Engineer: The target is bacterial molybdenum cofactor guanylyltransferase: MTGVILSGGRNRRMGENKAFLRVEGEQLIDRTVRLFRAVFRQVIIVTASPLDYLDQEATIVTDILPEKGALGGIYTGLFFALDEYVFVAACDMPFLNRAFLEHMIRQTAGYDIIVPAPPDGLQPLHAVYARRCLPVIRSLLDRNRLKIKELYPGHRLLKIPPEVLRSFDPEGRMFLNVNTPEDLRNLHMVPW

The starting binder is this miniprotein: MKKKKKEKFIKIVDALIKKHGKKPKRKEKIRRFFDQHLKKFDKLTDKEIDIILESLKNELKKR

Here is the predicted structure of the unmutated complex.
Amino acid sequence: MTGVILSGGRNRRMGENKAFLRVEGEQLIDRTVRLFRAVFRQVIIVTASPLDYLDQEATIVTDILPEKGALGGIYTGLFFALDEYVFVAACDMPFLNRAFLEHMIRQTAGYDIIVPAPPDGLQPLHAVYARRCLPVIRSLLDRNRLKIKELYPGHRLLKIPPEVLRSFDPEGRMFLNVNTPEDLRNLHMVPW
Amino acid sequence: MKKKKKEKFIKIVDALIKKHGKKPKRKEKIRRFFDQHLKKFDKLTDKEIDIILESLKNELKKR
């Protein structure tokens, strides 16, 4: 399976790229790449700023549909991936869980899409997509329909239920996002 | 026409190597990035190629 990291951001001049925020003394992108290299055969970073990522142990590709939101990033990842299935993650989740990622890899048989379904809603940017989704993804993108969940009808979908998610992550930390330096300070103050 | 845009792509990557590829390791990393896109170039649409070209032009503007 190919791991795809979506590290988009047009507003770099407005603020720091979230991929380079530090959590526990490590940049988010470094944490994510290190984990992905342990789990996935290929690691792809989809970015609008490829020179910023050249030192990463990953395949760096330009986001070929940057105005098409995260669905454009999924398309780009699938376009460049070597494998039939990709795991797609946003770069703002510092507590990705290796055992859960390995579990998702084992669930691919018979499915086109594997998506976590915590109580707060589906996690489309913490999910597995098959290459055979590309025709529908392209059709949605051509019609400027950018909501990722519009991909799901007509595909063999596995929703991973909360009880399974809780068994890997009892405190629900693996879907936490870090968006600002203030979020980092609050994160460091939380007892673990 | 994709052929003319491919020549533009090559020229921009050569400029990126000249500006940012002074060290051999960095030069090789820029070339690997180029190769990933070149391998798929004929499968890209004209609009996708234009987006890549604009992204690379923006990289040239960086210090």

How does it sit?

Analyst: Mainly on its second and third helices. The binder's I30 and F33 meet a hydrophobic patch formed by the target's P50, L51, L54, I60 and V61. Further along, the binder's H37, K40 and L44 cover the target's F79 and F80, while its third helix lies against the target's I64 and P66. Every structure here, and every gain, loss or tie, is computed rather than measured.

Engineer: What does F33→W do? That phenylalanine in helix 2 touches the target's P50, I60 and V61.

Analyst: The design is a poorer predicted binder than the starting template. Tryptophan keeps the target's P50 and I60 but leaves V61. Its larger ring may fit this patch less well.

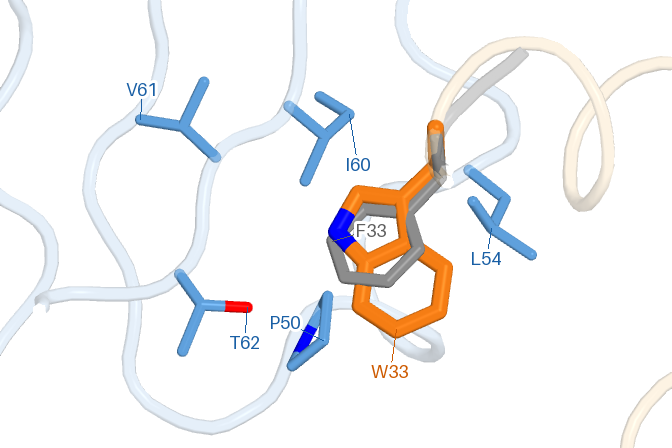
F33→W near the target's P50, I60 and V61, with the old side chain gray, the new one orange and target residues blue. In every panel, a dashed line is a polar contact in that particular model; the discussion ignores those that don't recur across predictions.

Engineer: And H37→F/K43→D/E48→D? H37 rests on the target's V61 and F80 and hydrogen-bonds to its T62 backbone. K43 touches the target's F79, and E48 its I64.

Analyst: That is a far poorer predicted binder. Phenylalanine packs in histidine's place but cannot make the hydrogen bond. Binder D48 forms a salt bridge with the target's R138, yet binder L44 and I51 come off the target's I64. These losses could matter, though the swaps aren't separated.

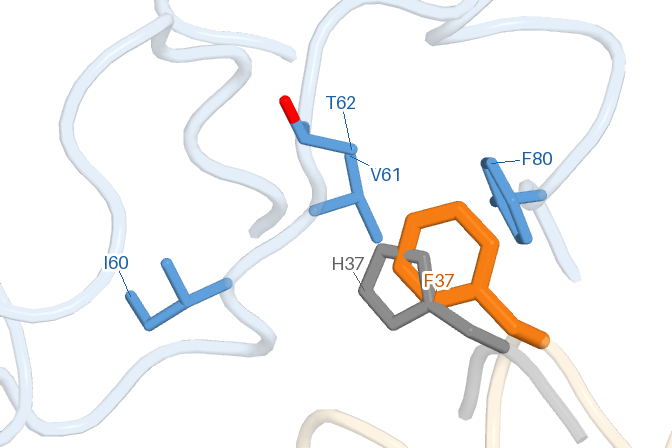
H37→F beside the target's V61, T62 and F80.

Engineer: What about K43→D alone, at the end of helix 2 against the target's F79?

Analyst: It is an equally good predicted binder. Aspartate still touches F79, so charge here seems unimportant, and suspicion for the previous drop falls on the other two swaps.

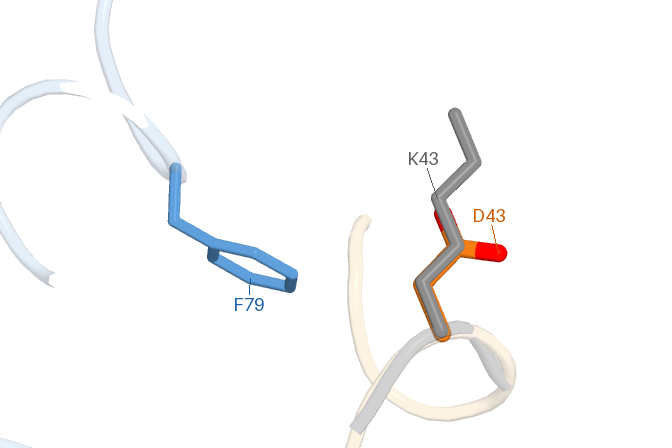
K43→D beside the target's F79.

Engineer: Take F33→M/K40→D/K43→M. F33 sits on the hydrophobic patch and K43 on the target's F79. K40 lies across the target's F79 and F80, hydrogen-bonding to the F79 backbone.

Analyst: The result is a much poorer predicted binder. Binder M33 trades the target's V61 for L51 and L54, and M43 stays on F79. The short D40 loses F79 altogether. Reduced cover of that aromatic surface may contribute, as may losing the ring at binder position 33.

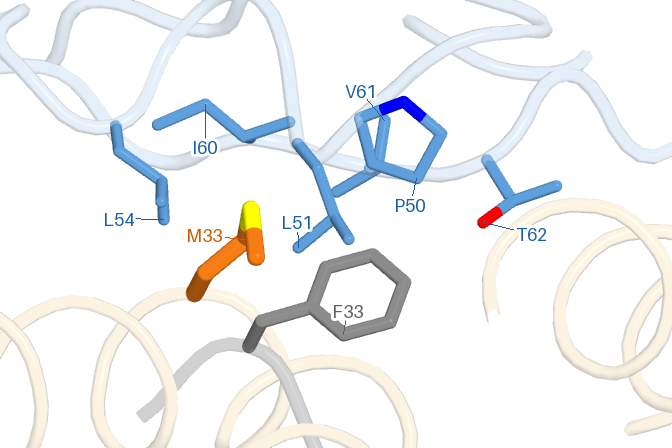
F33→M among the target's P50, L51, L54 and I60.

Engineer: How does V13→A/R32→K/Q36→V fare? V13 and R32 have no lasting target contact, and Q36, in helix 2, touches the target's T59.

Analyst: This is a better predicted binder and becomes the template. Binder V36 keeps the target's T59 and adds F80, although binder S55 loses a hydrogen bond to the target's A48 backbone. A compact hydrophobic group beside an aromatic ring is a plausible gain, but the other swaps, still clear of the target, might help through the fold.

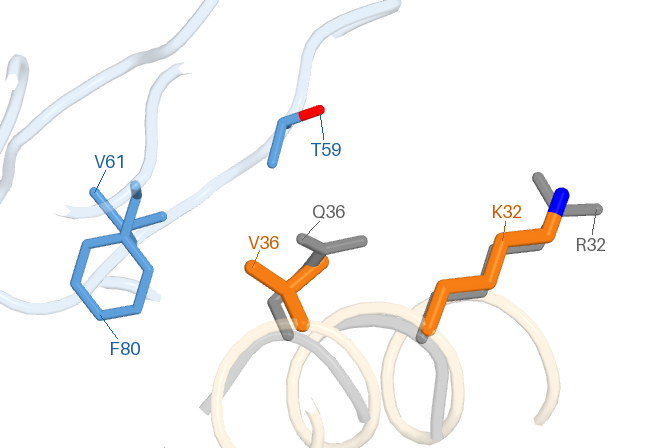
Q36→V and R32→K, shown with the target's T59, V61 and F80.

Engineer: What of L16→I in helix 1, where the leucine only grazes the target's L51?

Analyst: It is neither a better nor a poorer predicted binder. Isoleucine settles against the target's L51, while binder K29 leaves the target's D55. The added packing apparently buys little, and the template stays.

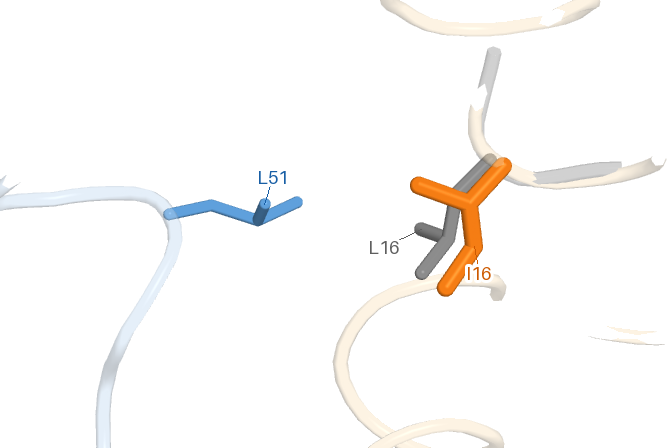
L16→I next to the target's L51.

Engineer: And K40→F? Besides its contacts with the target's F79 and F80, that lysine sits near the target's positively charged R131.

Analyst: It comes out as a comparable predicted binder. Phenylalanine covers both rings and removes the like-charge pairing, but gives up the backbone hydrogen bond. Those effects may cancel, and the bond appears dispensable when the packing remains.

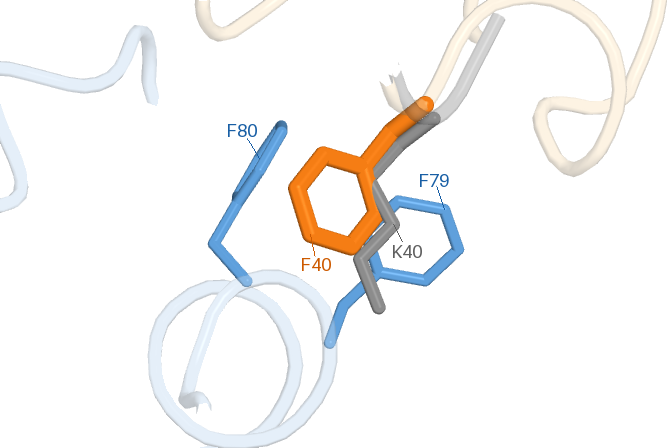
K40→F against the target's F79 and F80.

Engineer: Consider H37→F/L44→F/E48→D. H37 bonds to the target's T62 backbone, and L44, in a loop, touches its I64 and F79. In this template, E48 meets the target's I64, hydrogen-bonds to Y75 and pairs with R138.

Analyst: That makes a poorer predicted binder. Binder F44 adds the target's F80, but F37 lacks the bond to T62, and the shorter D48 keeps R138 while losing Y75. Extra aromatic packing may not repay those polar losses. H37→F and E48→D again come together, so neither can be singled out.

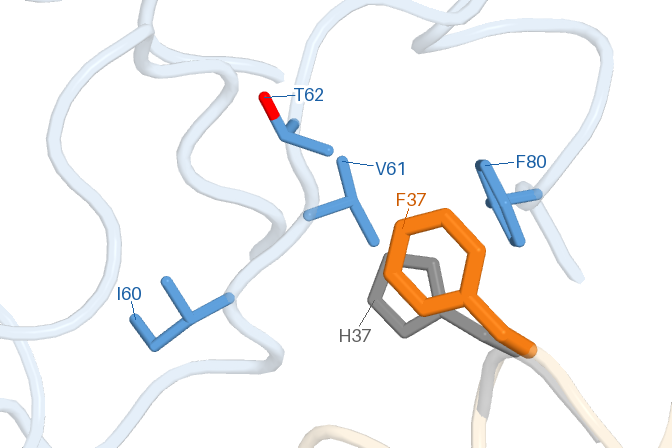
H37→F with the target's V61, T62 and F80.

Engineer: What happens with I51→P? This helix 3 isoleucine lies on the target's I64 and P66.

Analyst: The design is about as good a predicted binder as the template. Proline often disrupts helices, but here it keeps both contacts, so a small nonpolar ring seems sufficient.

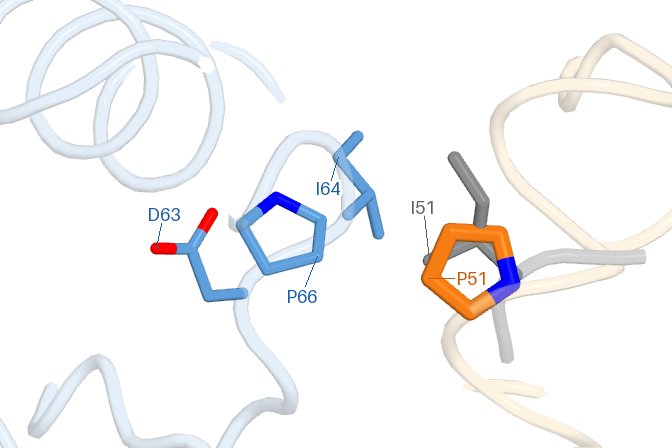
I51→P by the target's I64 and P66.

Engineer: And S55→Q, one turn along, where the serine just brushes the target's A48 and T62?

Analyst: It is a similar predicted binder. Glutamine reaches far enough to hydrogen-bond with the target's T62 and the backbone of D63. Such bonds may merely replace ones made with water. The template is unchanged.

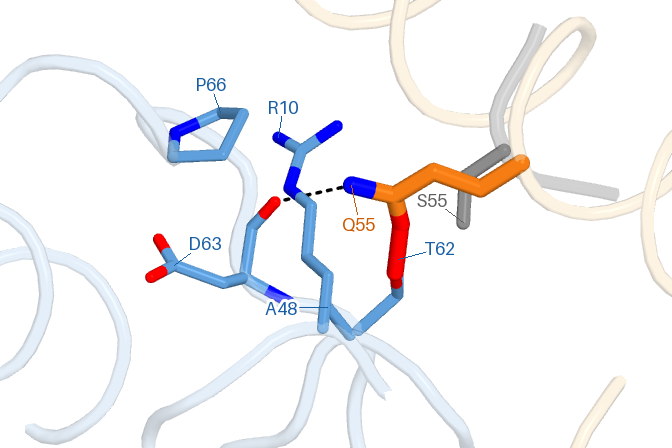
S55→Q near the target's T62 and D63.

Engineer: How about F33→W/L56→V/K62→E? F33 is on the target's P50, I60 and V61, while L56 skims its T62 and K62 its S49.

Analyst: This one is a poorer predicted binder. Binder W33 leaves the target's V61 and spreads onto L51 and L54, and binder H20 and R26 lose their hold on L51. The other swapped residues make no stable contact. Tryptophan alone also lost ground, so it is the likeliest cause.

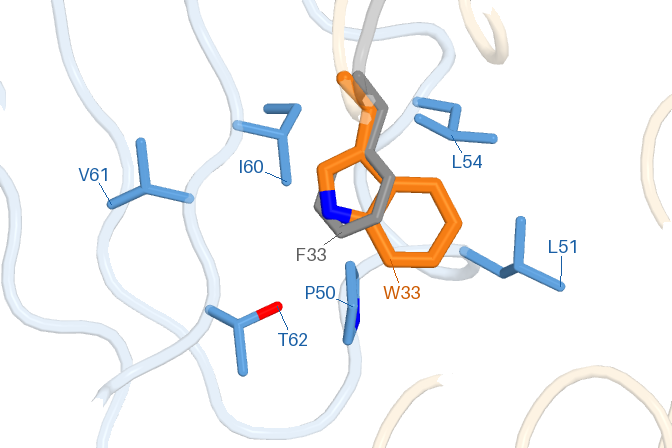
F33→W among the target's P50, L51, L54 and I60.

Engineer: What about H37→I/S55→D/K62→N? H37 packs and bonds between the target's V61, T62 and F80, whereas S55 and K62 touch the target only lightly.

Analyst: A poorer predicted binder results. Isoleucine hardly reaches the target's T62 and F80, so both the packing and the hydrogen bond go. The new aspartate lies near the target's acidic D63, and the asparagine makes no lasting contact. Losing histidine is a reasonable suspect, though not an isolated one.

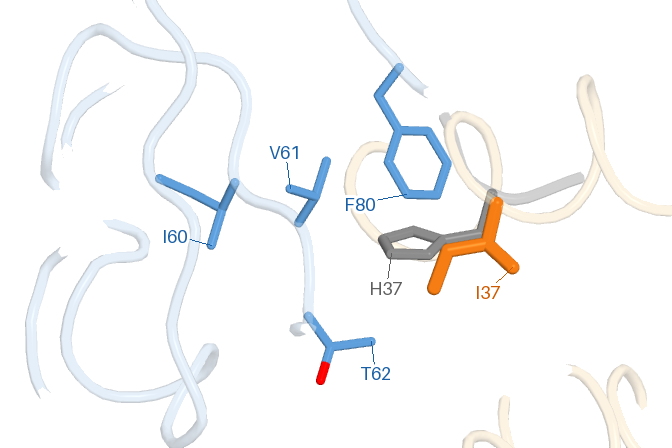
H37→I near the target's T62 and F80.

Engineer: Suppose K43→D goes into the current template, where the lysine still touches the target's F79.

Analyst: It is an equivalent predicted binder. Aspartate holds the same contact, which again suggests a tolerant position.

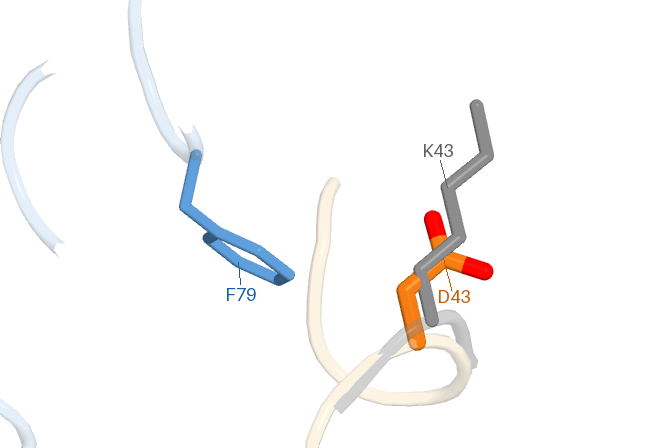
K43→D alongside the target's F79.

Engineer: And F33→M/K40→Q/E59→V? F33 covers the target's P50, I60 and V61, and K40 its F79 and F80. E59, in helix 3, lies along the target's S49, P50 and L51.

Analyst: Together they give a poorer predicted binder. Binder M33 loses the target's V61, Q40 keeps both rings without the backbone bond, and V59 loses S49. Since K40→F shed that bond at no net cost, the flexible methionine or the shorter valine seems more likely responsible.

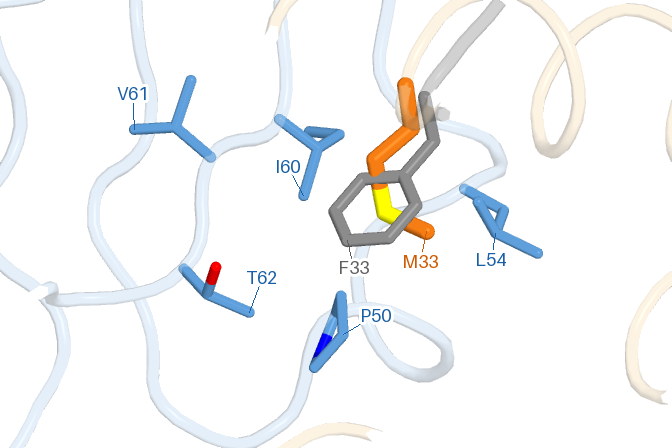
F33→M near the target's P50, I60 and V61.

Engineer: What does I30→L do? That helix 2 isoleucine rests on the target's L54.

Analyst: It is a better predicted binder, and the new template. Leucine touches the same L54, and binder H37 gains another hydrogen bond to the target's T62. Meanwhile binder F33 leaves the target's V61, so that contact alone probably doesn't explain the earlier results at position 33. Leucine suits helices better than isoleucine and may let this one seat more comfortably, but the contacts don't settle it.

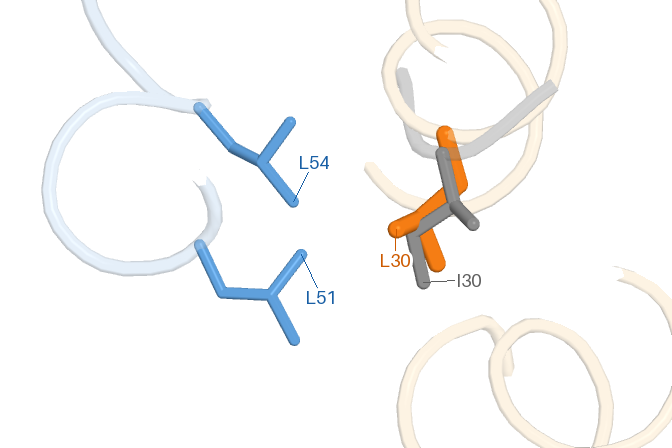
I30→L by the target's L51 and L54.

Engineer: And R63→N, at the binder's tail, with no regular target contact?

Analyst: It is a predicted binder on a par with the template. Asparagine stays clear too. Binder K29 picks up a hydrogen bond to the target's Q56 backbone, with no evident benefit.

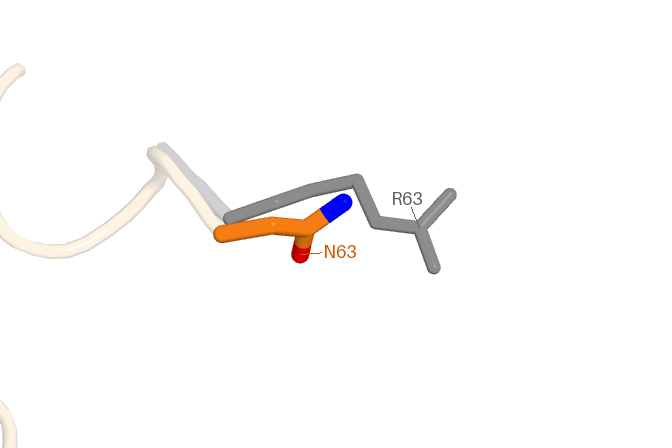
R63→N, with no target residue close enough to be drawn.

Engineer: Which design is best overall?

Analyst: The one carrying V13→A/I30→L/R32→K/Q36→V, a far better predicted binder than the start, with a confidently modelled interface: MKKKKKEKFIKIADALIKKHGKKPKRKEKLRKFFDVHLKKFDKLTDKEIDIILESLKNELKKR

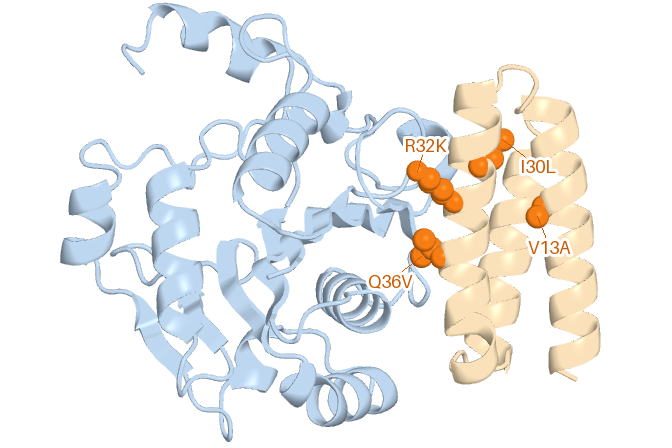
The final complex, with the target pale blue, the binder pale orange and side chains that differ from the start as orange spheres.

Engineer: So what does this target want?

Analyst: The predictions favor a helix laid along its hydrophobic surface, with moderately sized side chains. That means leucine at binder position 30 against the target's L54, phenylalanine at 33 on its P50 and I60, and probably valine at 36 beside its T59 and F80. Histidine at binder 37 appears valuable because it both packs and hydrogen-bonds to the target's T62. Binder 40 can be lysine or phenylalanine, either of which spans the target's F79 and F80. Binder L44, I51 and I52 cover the target's I64, with E48 reaching its R138.

The predictions argue against tryptophan at binder 33. Less certainly, because these swaps come in combinations, they disfavor methionine there, nonpolar replacements at 37, and short aspartates at 40 or 48. Binder positions 16, 43, 51, 55 and 63 tolerate the swaps tried singly, but added contacts at 16 and 55 bring no predicted gain.